Editing a nanobody against a HEPN domain-containing protein

Our target is a HEPN domain-containing protein from Methanomicrobiales: MIFSWSQFVEIAEYLKEQGDNNQIPQEAAYRCSVSRAYYGAYRHAQNYAKDESSYMPETNGTDHVRLREWFEDKNMTPISRRLRRLHQWRKECDYNEPFQNIPNLLMCVQNSISTARDIIASLK

Our binder, a nanobody, starts as: QVQLVESGGGLVQPRGSLRLSCAASGFTVDDYDVSWYRQAPGKEREMVSTIYDGDGLINYSDSVKGRFTISRDNAKNTVYLHMNSLKPEDTAVYYCNAKNDYYDPWGQGTQVTVSS

Folding the sequences together gives this model.
């Protein structure tokens, strides 16, 4: 069985499509899509940083910011900024009812999927 | 040390236009997600629009999409909200907020009143 974190982004796309077509509850599908897109990109980026032999992941909530700081230190600011954006949307989708910082959820879903793909594509 | 100052609020007729400004000092707006919120009397604060750090991706609430435009001028370190086709329900105090991993400053707000 072969697994890659990019497959979470494929699941995110599927969830969005099922929500678009009202095959499953639309807002729940969109929220889950944002969450899976983020974790697909985050875990891929975490593995990239580990493979450079300078990053030591932690299993607590501070790892999200620590990873972004690592990318900043490597002059990879666009990756850091994109991860931060997806992370903030994921937190909204996982924890907040109502949203505090998402004016329109559909835009965030579409952007989360495309941005997660871009992050994964730039980290080979 | 970081500050946001809103300006440009006022009294305007329905279908009129107004431009709000959110001027930042002590930090660079390009490094932050900058959002406009509004709060009408007796109502909860609601999101209006966000311009995201770096590439300038933009999000609008459904209630303002097509009527409001958010923009960023990095040379002036200022974010604008250009409001067109104003309605009485747009009457509120408008707040500017900037957010990154470390800071979440708010402005003091500017009153927009759309009279019938």
């Amino acid at each position: 069985m072969i697994f890659s974190w990019s497959q979470f982004v494929e699941i995110a796309e599927y969830l969005k499509e099922q929500g678009d077509n009202n095959q499953i509850p639309q807002e729940a599908a969109y929220r889950c899509s944002v969450s899976r897109a983020y974790y697909g990109a985050y875990r891929h980026a975490q593995n990239y940083a580990k493979d450079e032999s300078s990053y030591m992941p932690e299993t607590n909530g501070t790892d999200h910011v620590r990873l972004r700081e690592w990318f900043e230190d490597k002059n990879m600011t666009p990756i850091s900024r994109r991860l931060r954006r997806l992370h903030q949307w994921r937190k909204e989708c996982d924890y907040n009812e109502p949203f505090q910082n998402i004016p329109n959820l559909l835009m965030c879903v579409q952007n989360s999927i495309s941005t997660a793909r871009d992050i994964i594509a730039s980290l080979k | 040390q970081v500050q946001l100052v809103e300006s440009g609020g006022g009294l305007v007729q329905p279908r009129g236009s107004l431009r709000l400004s959110c001027a930042a000092s002590g930090f660079t707006v390009d490094d932050y997600d900058v959002s406009w919120y509004r709060q009408a009397p007796g109502k909860e604060r609601e999101m209006v629009s966000t311009i995201y750090d770096g590439d300038g991706l933009i999000n609008y609430s459904d209630s303002v999409k097509g009527r409001f435009t958010i923009s960023r001028d990095n040379a002036k370190n200022t974010v604008y909200l250009h409001m067109n086709s104003l309605k009485p329900e747009d009457t509120a105090v408008y707040y500017c907020n900037a957010k990154n991993d470390y800071y979440d400053p708010w402005g003091q707000g500017t009153q927009v009143t759309v009279s019938s």

The target site combines helical residues R68, E69, R81, R84, R85, Q88, W89, M107, C108 and N111 with a loop running from F99 to N104. Numbering is sequential along each chain, not by an antibody scheme. Every structure here is computed, and every verdict on binding comes from a prediction rather than a measurement.

We begin with D55W and N59Q in the binder's CDR2, and the modelled interaction gets much weaker. D55 forms a salt bridge with target R85, while N59 rests against target P103, N104 and M107 and hydrogen-bonds to the N104 backbone. The variant cannot be placed reliably, so lost charge and poorer fit are only possible causes. The start remains the current lead.

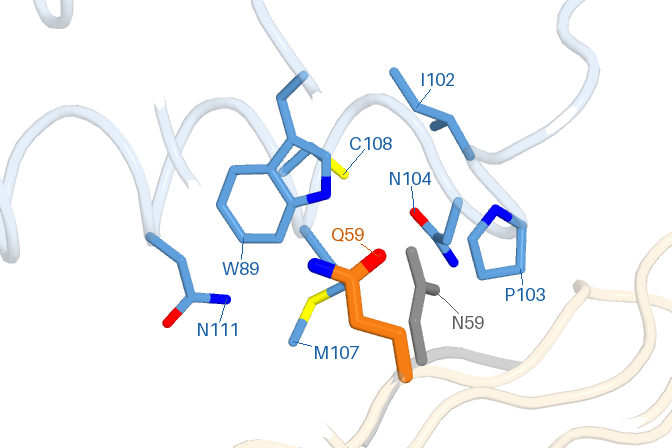
N59Q near target P103, N104 and M107, with the old side chain gray, the new one orange and target residues blue. These views use one predicted model apiece and draw its polar contacts as dashes; some don't hold up in repeat predictions, and the text doesn't count them.

Next come N59G and D101G, giving a far weaker predicted interaction. In CDR3, D101 pairs with target R68 and touches V65 and R84. No dependable pose emerges, but glycine leaves neither position a side chain to make its old contacts.

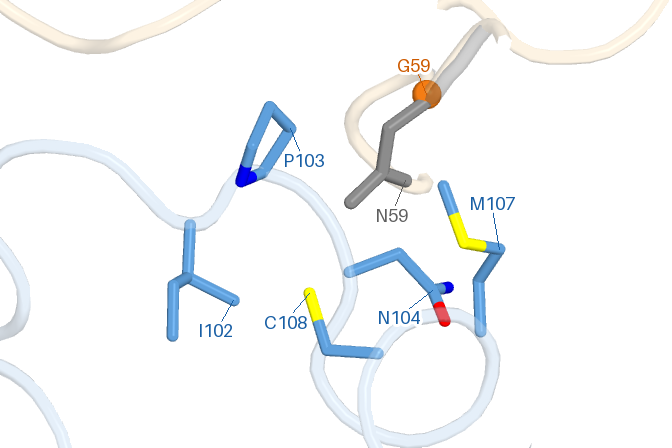
N59G, overlaid on the earlier pose, near target P103, N104 and M107.

With K99M and N100W in CDR3, the modelled interaction weakens sharply. Both original residues only graze the target, around R84, and the variant's placement is uncertain, so the contacts don't explain this result.

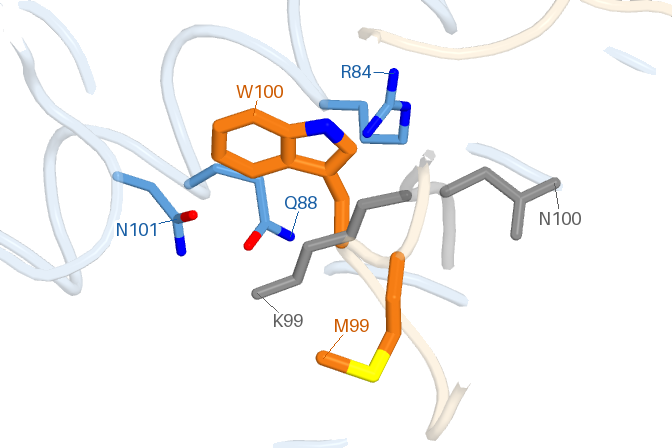
K99M and N100W, overlaid on the earlier pose, near target R84, Q88 and N101.

S35Y and T50S make the modelled interaction stronger. In CDR1, S35 has no steady partner, whereas tyrosine reaches target N101. Position 50 brushes target P103 before and after, and binder K99 gains a backbone hydrogen bond with target R84. The ring plausibly fills spare room beside the loop, though the edits aren't tested separately. Both enter the current lead.

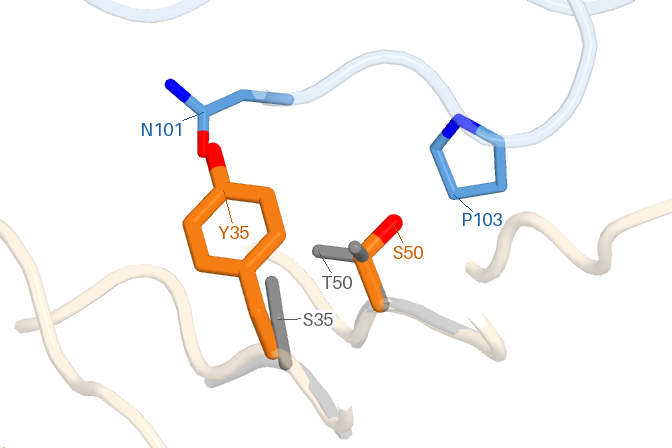
S35Y and T50S beside target N101 and P103.

Now we try L57W and N59W, and predicted binding falls steeply. Binder L57 lies against target R85, W89, M107 and N111, with N59 nearby. There is no trustworthy new pose, but two tryptophans may be too bulky for this patch.

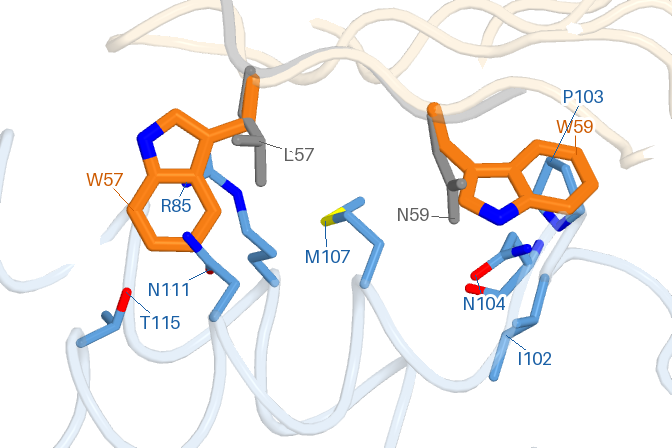
L57W and N59W, overlaid on the earlier pose, near target R85, P103, M107 and N111.

The step to D53Y and Y102H leaves the modelled interaction much weaker. Binder D53 forms salt bridges with target R84 and R85, and tyrosine keeps only the packing against R81. Histidine also drops Y102's hydrogen bond to target E69. Losing an acid among arginines is probably costly.

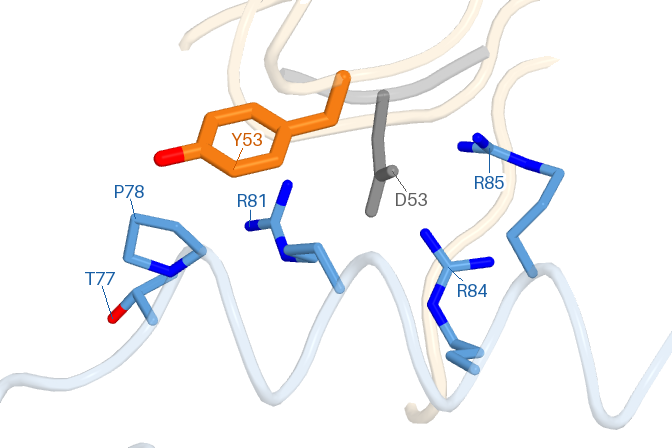
D53Y among target R81, R84 and R85.

L57D with D101K greatly weakens the predicted interaction. The new contacts are uncertain, but chemistry suggests two problems: aspartate puts a charge where leucine covers target W89, and lysine offers a positive group to the similarly charged target R68.

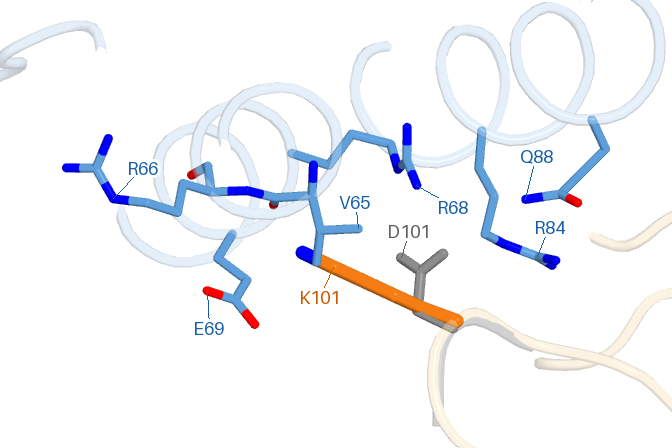
D101K, overlaid on the earlier pose, near target V65, R68 and R84.

For D53N and Y102V, the computed interaction is far weaker, with no reliable placement. Asparagine keeps roughly the shape of aspartate but cannot form its salt bridges with target R84 and R85, and valine has no hydroxyl for target E69. Either loss could matter.

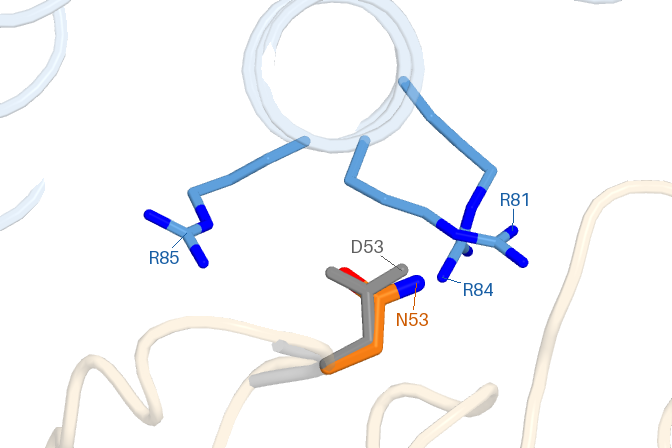
D53N, overlaid on the earlier pose, among target R81, R84 and R85.

Then come V34T and N59M, and the modelled interaction strengthens. Position 34 has no steady target contact either way. Methionine gives up the hydrogen bond to target N104 and nestles against W89, P103, M107 and C108, while binder L57 leaves M107. A flexible, nonpolar chain seems to suit this largely hydrophobic patch. We carry both edits forward.

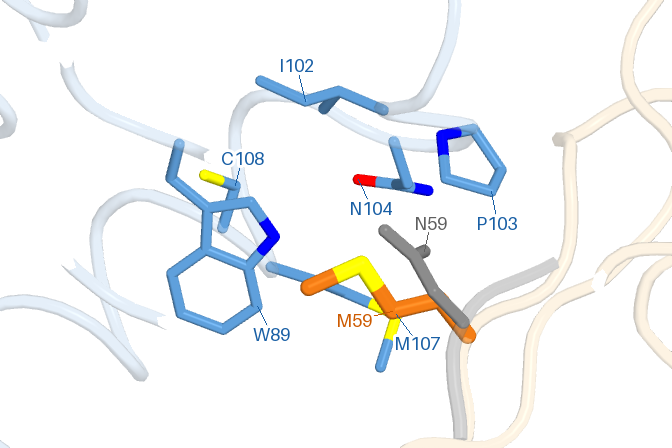
N59M beside target W89, P103, M107 and C108.

G54E and D101N produce a much weaker modelled interaction. Where glycine only skims target R81, glutamate contacts P78 and R81 and pairs with R82. However, asparagine reduces the salt bridge with target R68 to a hydrogen bond, binder D30 and D31 lose their bridges to target R81, and binder Y35 leaves the loop. Those losses apparently outweigh the gain.

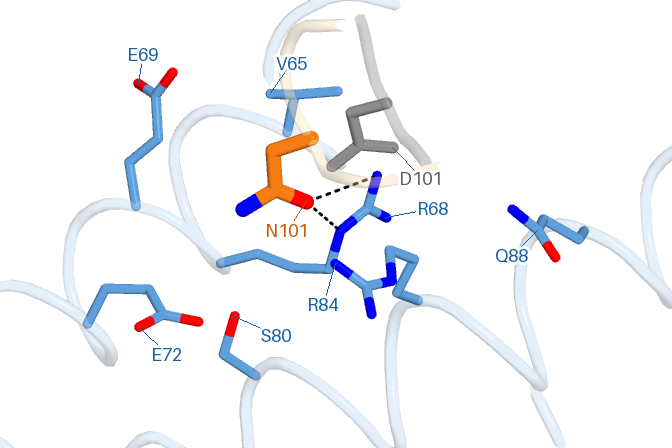
D101N near target V65, R68 and R84.

With S50R and D53V, predicted binding drops a long way, and the pose is unresolved. Valine removes an acid that by now pairs with target R81, R84 and R85. Arginine may also crowd target P103, which serine touches only lightly.

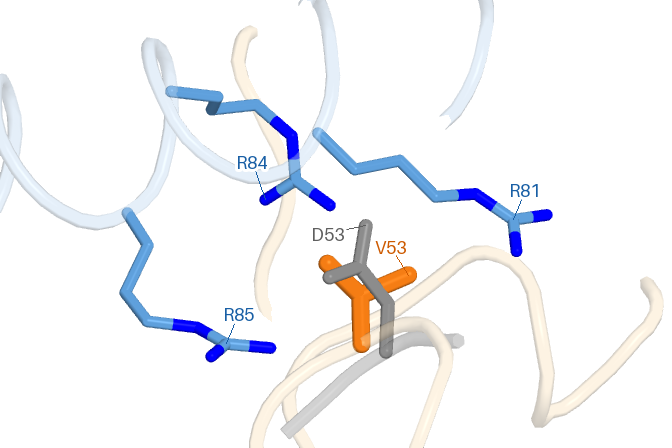
D53V, overlaid on the earlier pose, among target R81, R84 and R85.

D30Y and L57P give a stronger modelled interaction. Tyrosine trades a salt bridge with target R81 for packing against it, and proline keeps leucine's contacts with target R85, W89 and N111. Binder S50 now settles against target P103, and binder Y52 hydrogen-bonds to the target N101 backbone, although D55 loses its bridge to target R85. Proline may help shape CDR2, but we can't separate the edits. Both join the current lead.

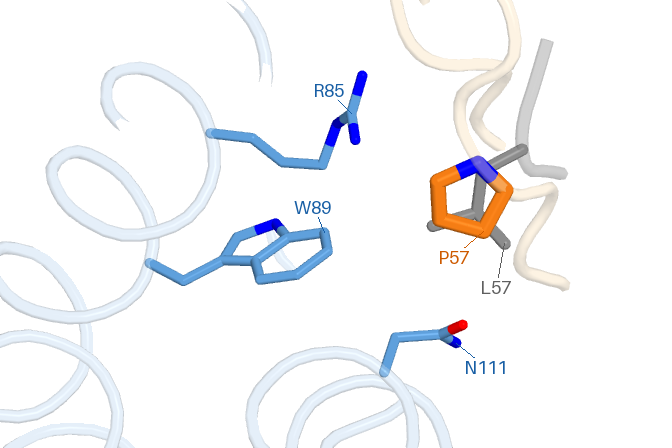
L57P beside target R85, W89 and N111.

When we make Y52T and D53G, the modelled interaction becomes far weaker. Binder Y52 lies against target R85 and W89 and hydrogen-bonds to W89 and the N101 backbone, whereas threonine reaches only R85. Glycine gives up all of D53's salt bridges. CDR2 thus loses both packing and charge pairing.

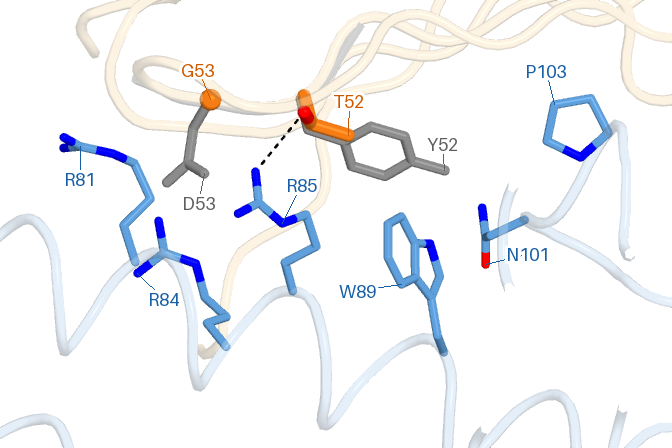
Y52T and D53G near target R81, R84, R85, W89 and N101.

D33L plus G54N weakens the predicted interaction considerably. Binder D33's salt bridge with target R84 gives way to leucine packing against Q88, and position 54 loses its faint touch on target R81. The binder shifts, and its framework Y37 loses hydrogen bonds to target Q100 and N101. The acid may help hold the binder in register.

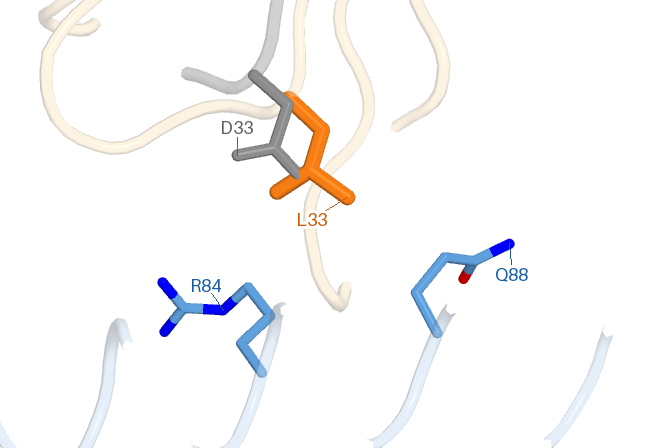
D33L beside target R84 and Q88.

After S50D and Y102F, the computed interaction is much weaker, with no convincing pose. Phenylalanine lacks the hydroxyl that tyrosine can offer target E69, but aspartate also brings a charge to where serine meets the nonpolar target P103, so either could be responsible.

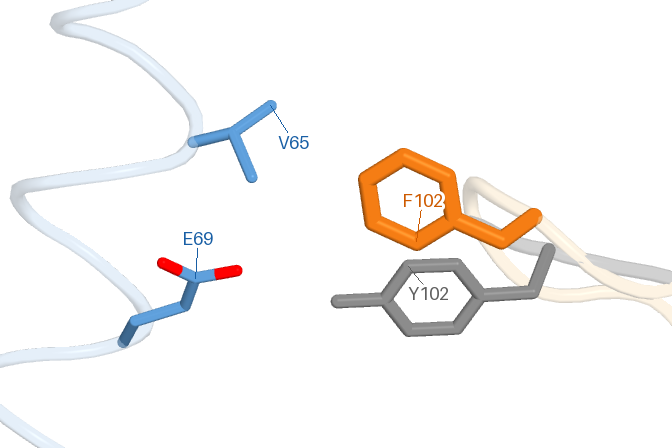
Y102F near target V65 and E69.

Y52V and D101E bring a large fall in modelled strength. Valine cannot reproduce tyrosine's ring packing and hydrogen bonding at target W89. Glutamate keeps the charge that pairs with target R68 but is longer, and without a reliable structure we cannot tell whether it fits.

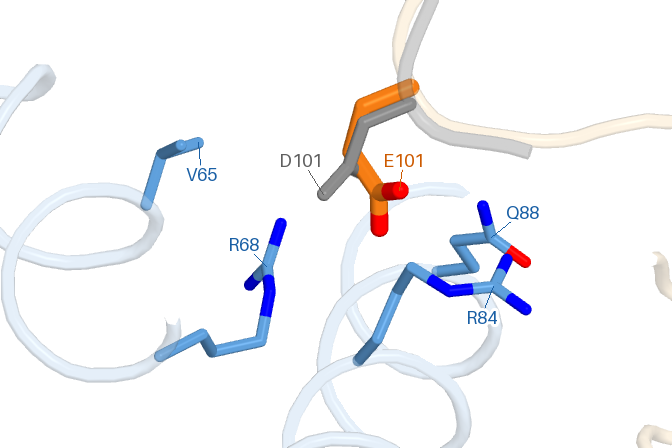
D101E, overlaid on the earlier pose, near target R68 and R84.

With G56L and Y102M, the modelled interaction gets weaker. Glycine hardly reaches target R85, while leucine contacts R81, R82 and R85. Yet binder D53 loses its packing on R81 and its backbone hydrogen bond with R85, and methionine forfeits the bond to target E69. The new packing seems not to repay those losses.

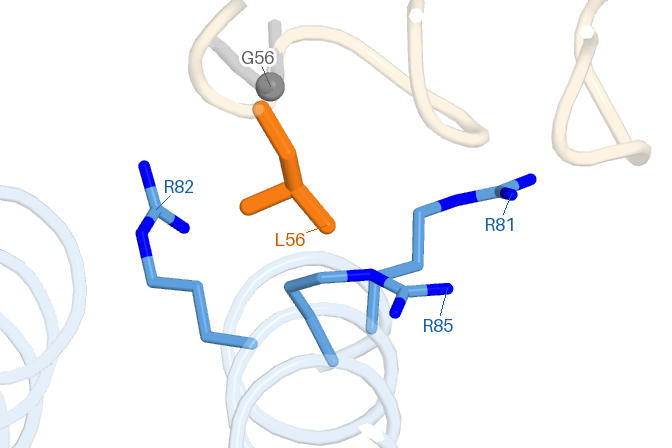
G56L beside target R81, R82 and R85.

D31Y together with K99R makes the predicted interaction far weaker. Binder D31 pairs with target R81, and K99 by now hydrogen-bonds to target N101. The variant docks differently, with tyrosine on target T62 and V65 and arginine at target Y95 and N96, suggesting that the original contacts help set the orientation.

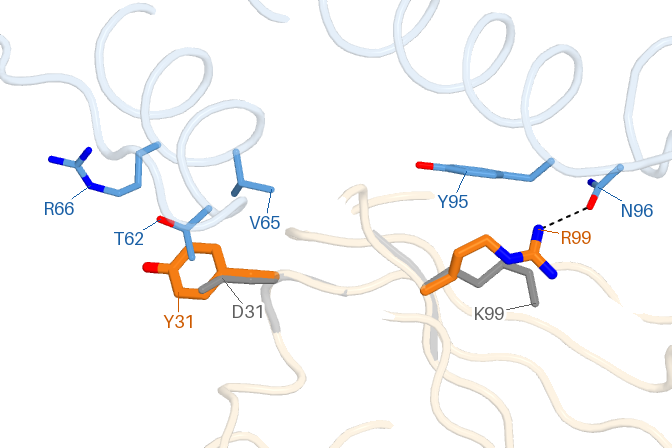
D31Y and K99R near target T62, V65, Y95 and N96, with the old binder overlaid on the new pose.

For Y35S and D53P, the modelled interaction is much weaker. Serine no longer reaches target N101, and proline retains a backbone hydrogen bond with target R85 but no salt bridges. The binder slips, and its framework Y37 and M47 lose part of their hold on the target loop.

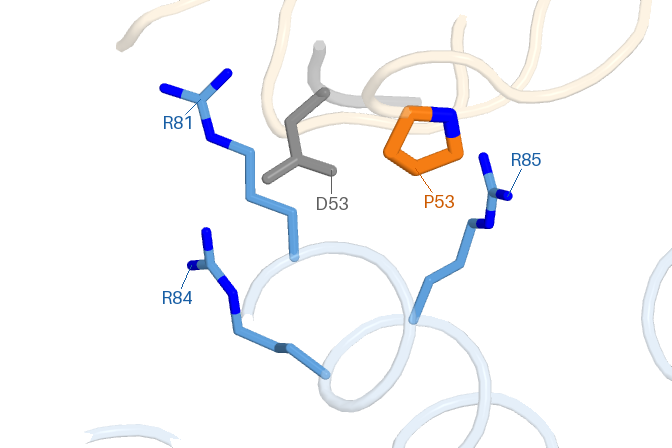
D53P among target R81, R84 and R85.

The best design therefore carries D30Y, V34T, S35Y, T50S, L57P and N59M. Its interface is confidently predicted, and its modelled interaction is much stronger than the start's.

Its sequence is: QVQLVESGGGLVQPRGSLRLSCAASGFTVYDYDTYWYRQAPGKEREMVSSIYDGDGPIMYSDSVKGRFTISRDNAKNTVYLHMNSLKPEDTAVYYCNAKNDYYDPWGQGTQVTVSS

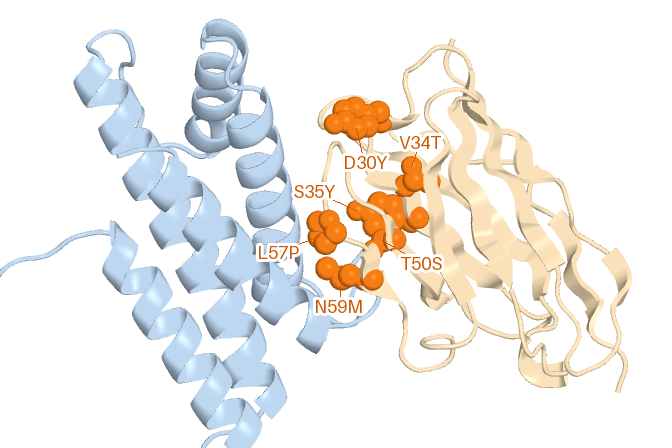
The final complex, with the target pale blue, the binder pale orange and side chains that differ from the start as orange spheres.

So what does this target want? Every step pairs two edits, so preferences at single positions are inferences. The predictions favor binder acids facing the target's arginines: D53 among R81, R84 and R85, D33 at R84, D31 at R81 and D101 at R68. Not every salt bridge is needed, since tyrosine serves at binder position 30.

Around target W89 and the loop, they favor binder tyrosines at 35 and 52, a small neutral residue at 50, compact proline at 57 and flexible, nonpolar methionine at 59. Framework Y37, M47, Y60 and D62 join binder K99 in holding that loop, while binder Y102 hydrogen-bonds to target E69.

The predictions argue against removing the binder's acids at 33, 53 or 101, replacing its tyrosines at 52 or 102, putting a charge at 50 or 57, and crowding 57 and 59 with tryptophan.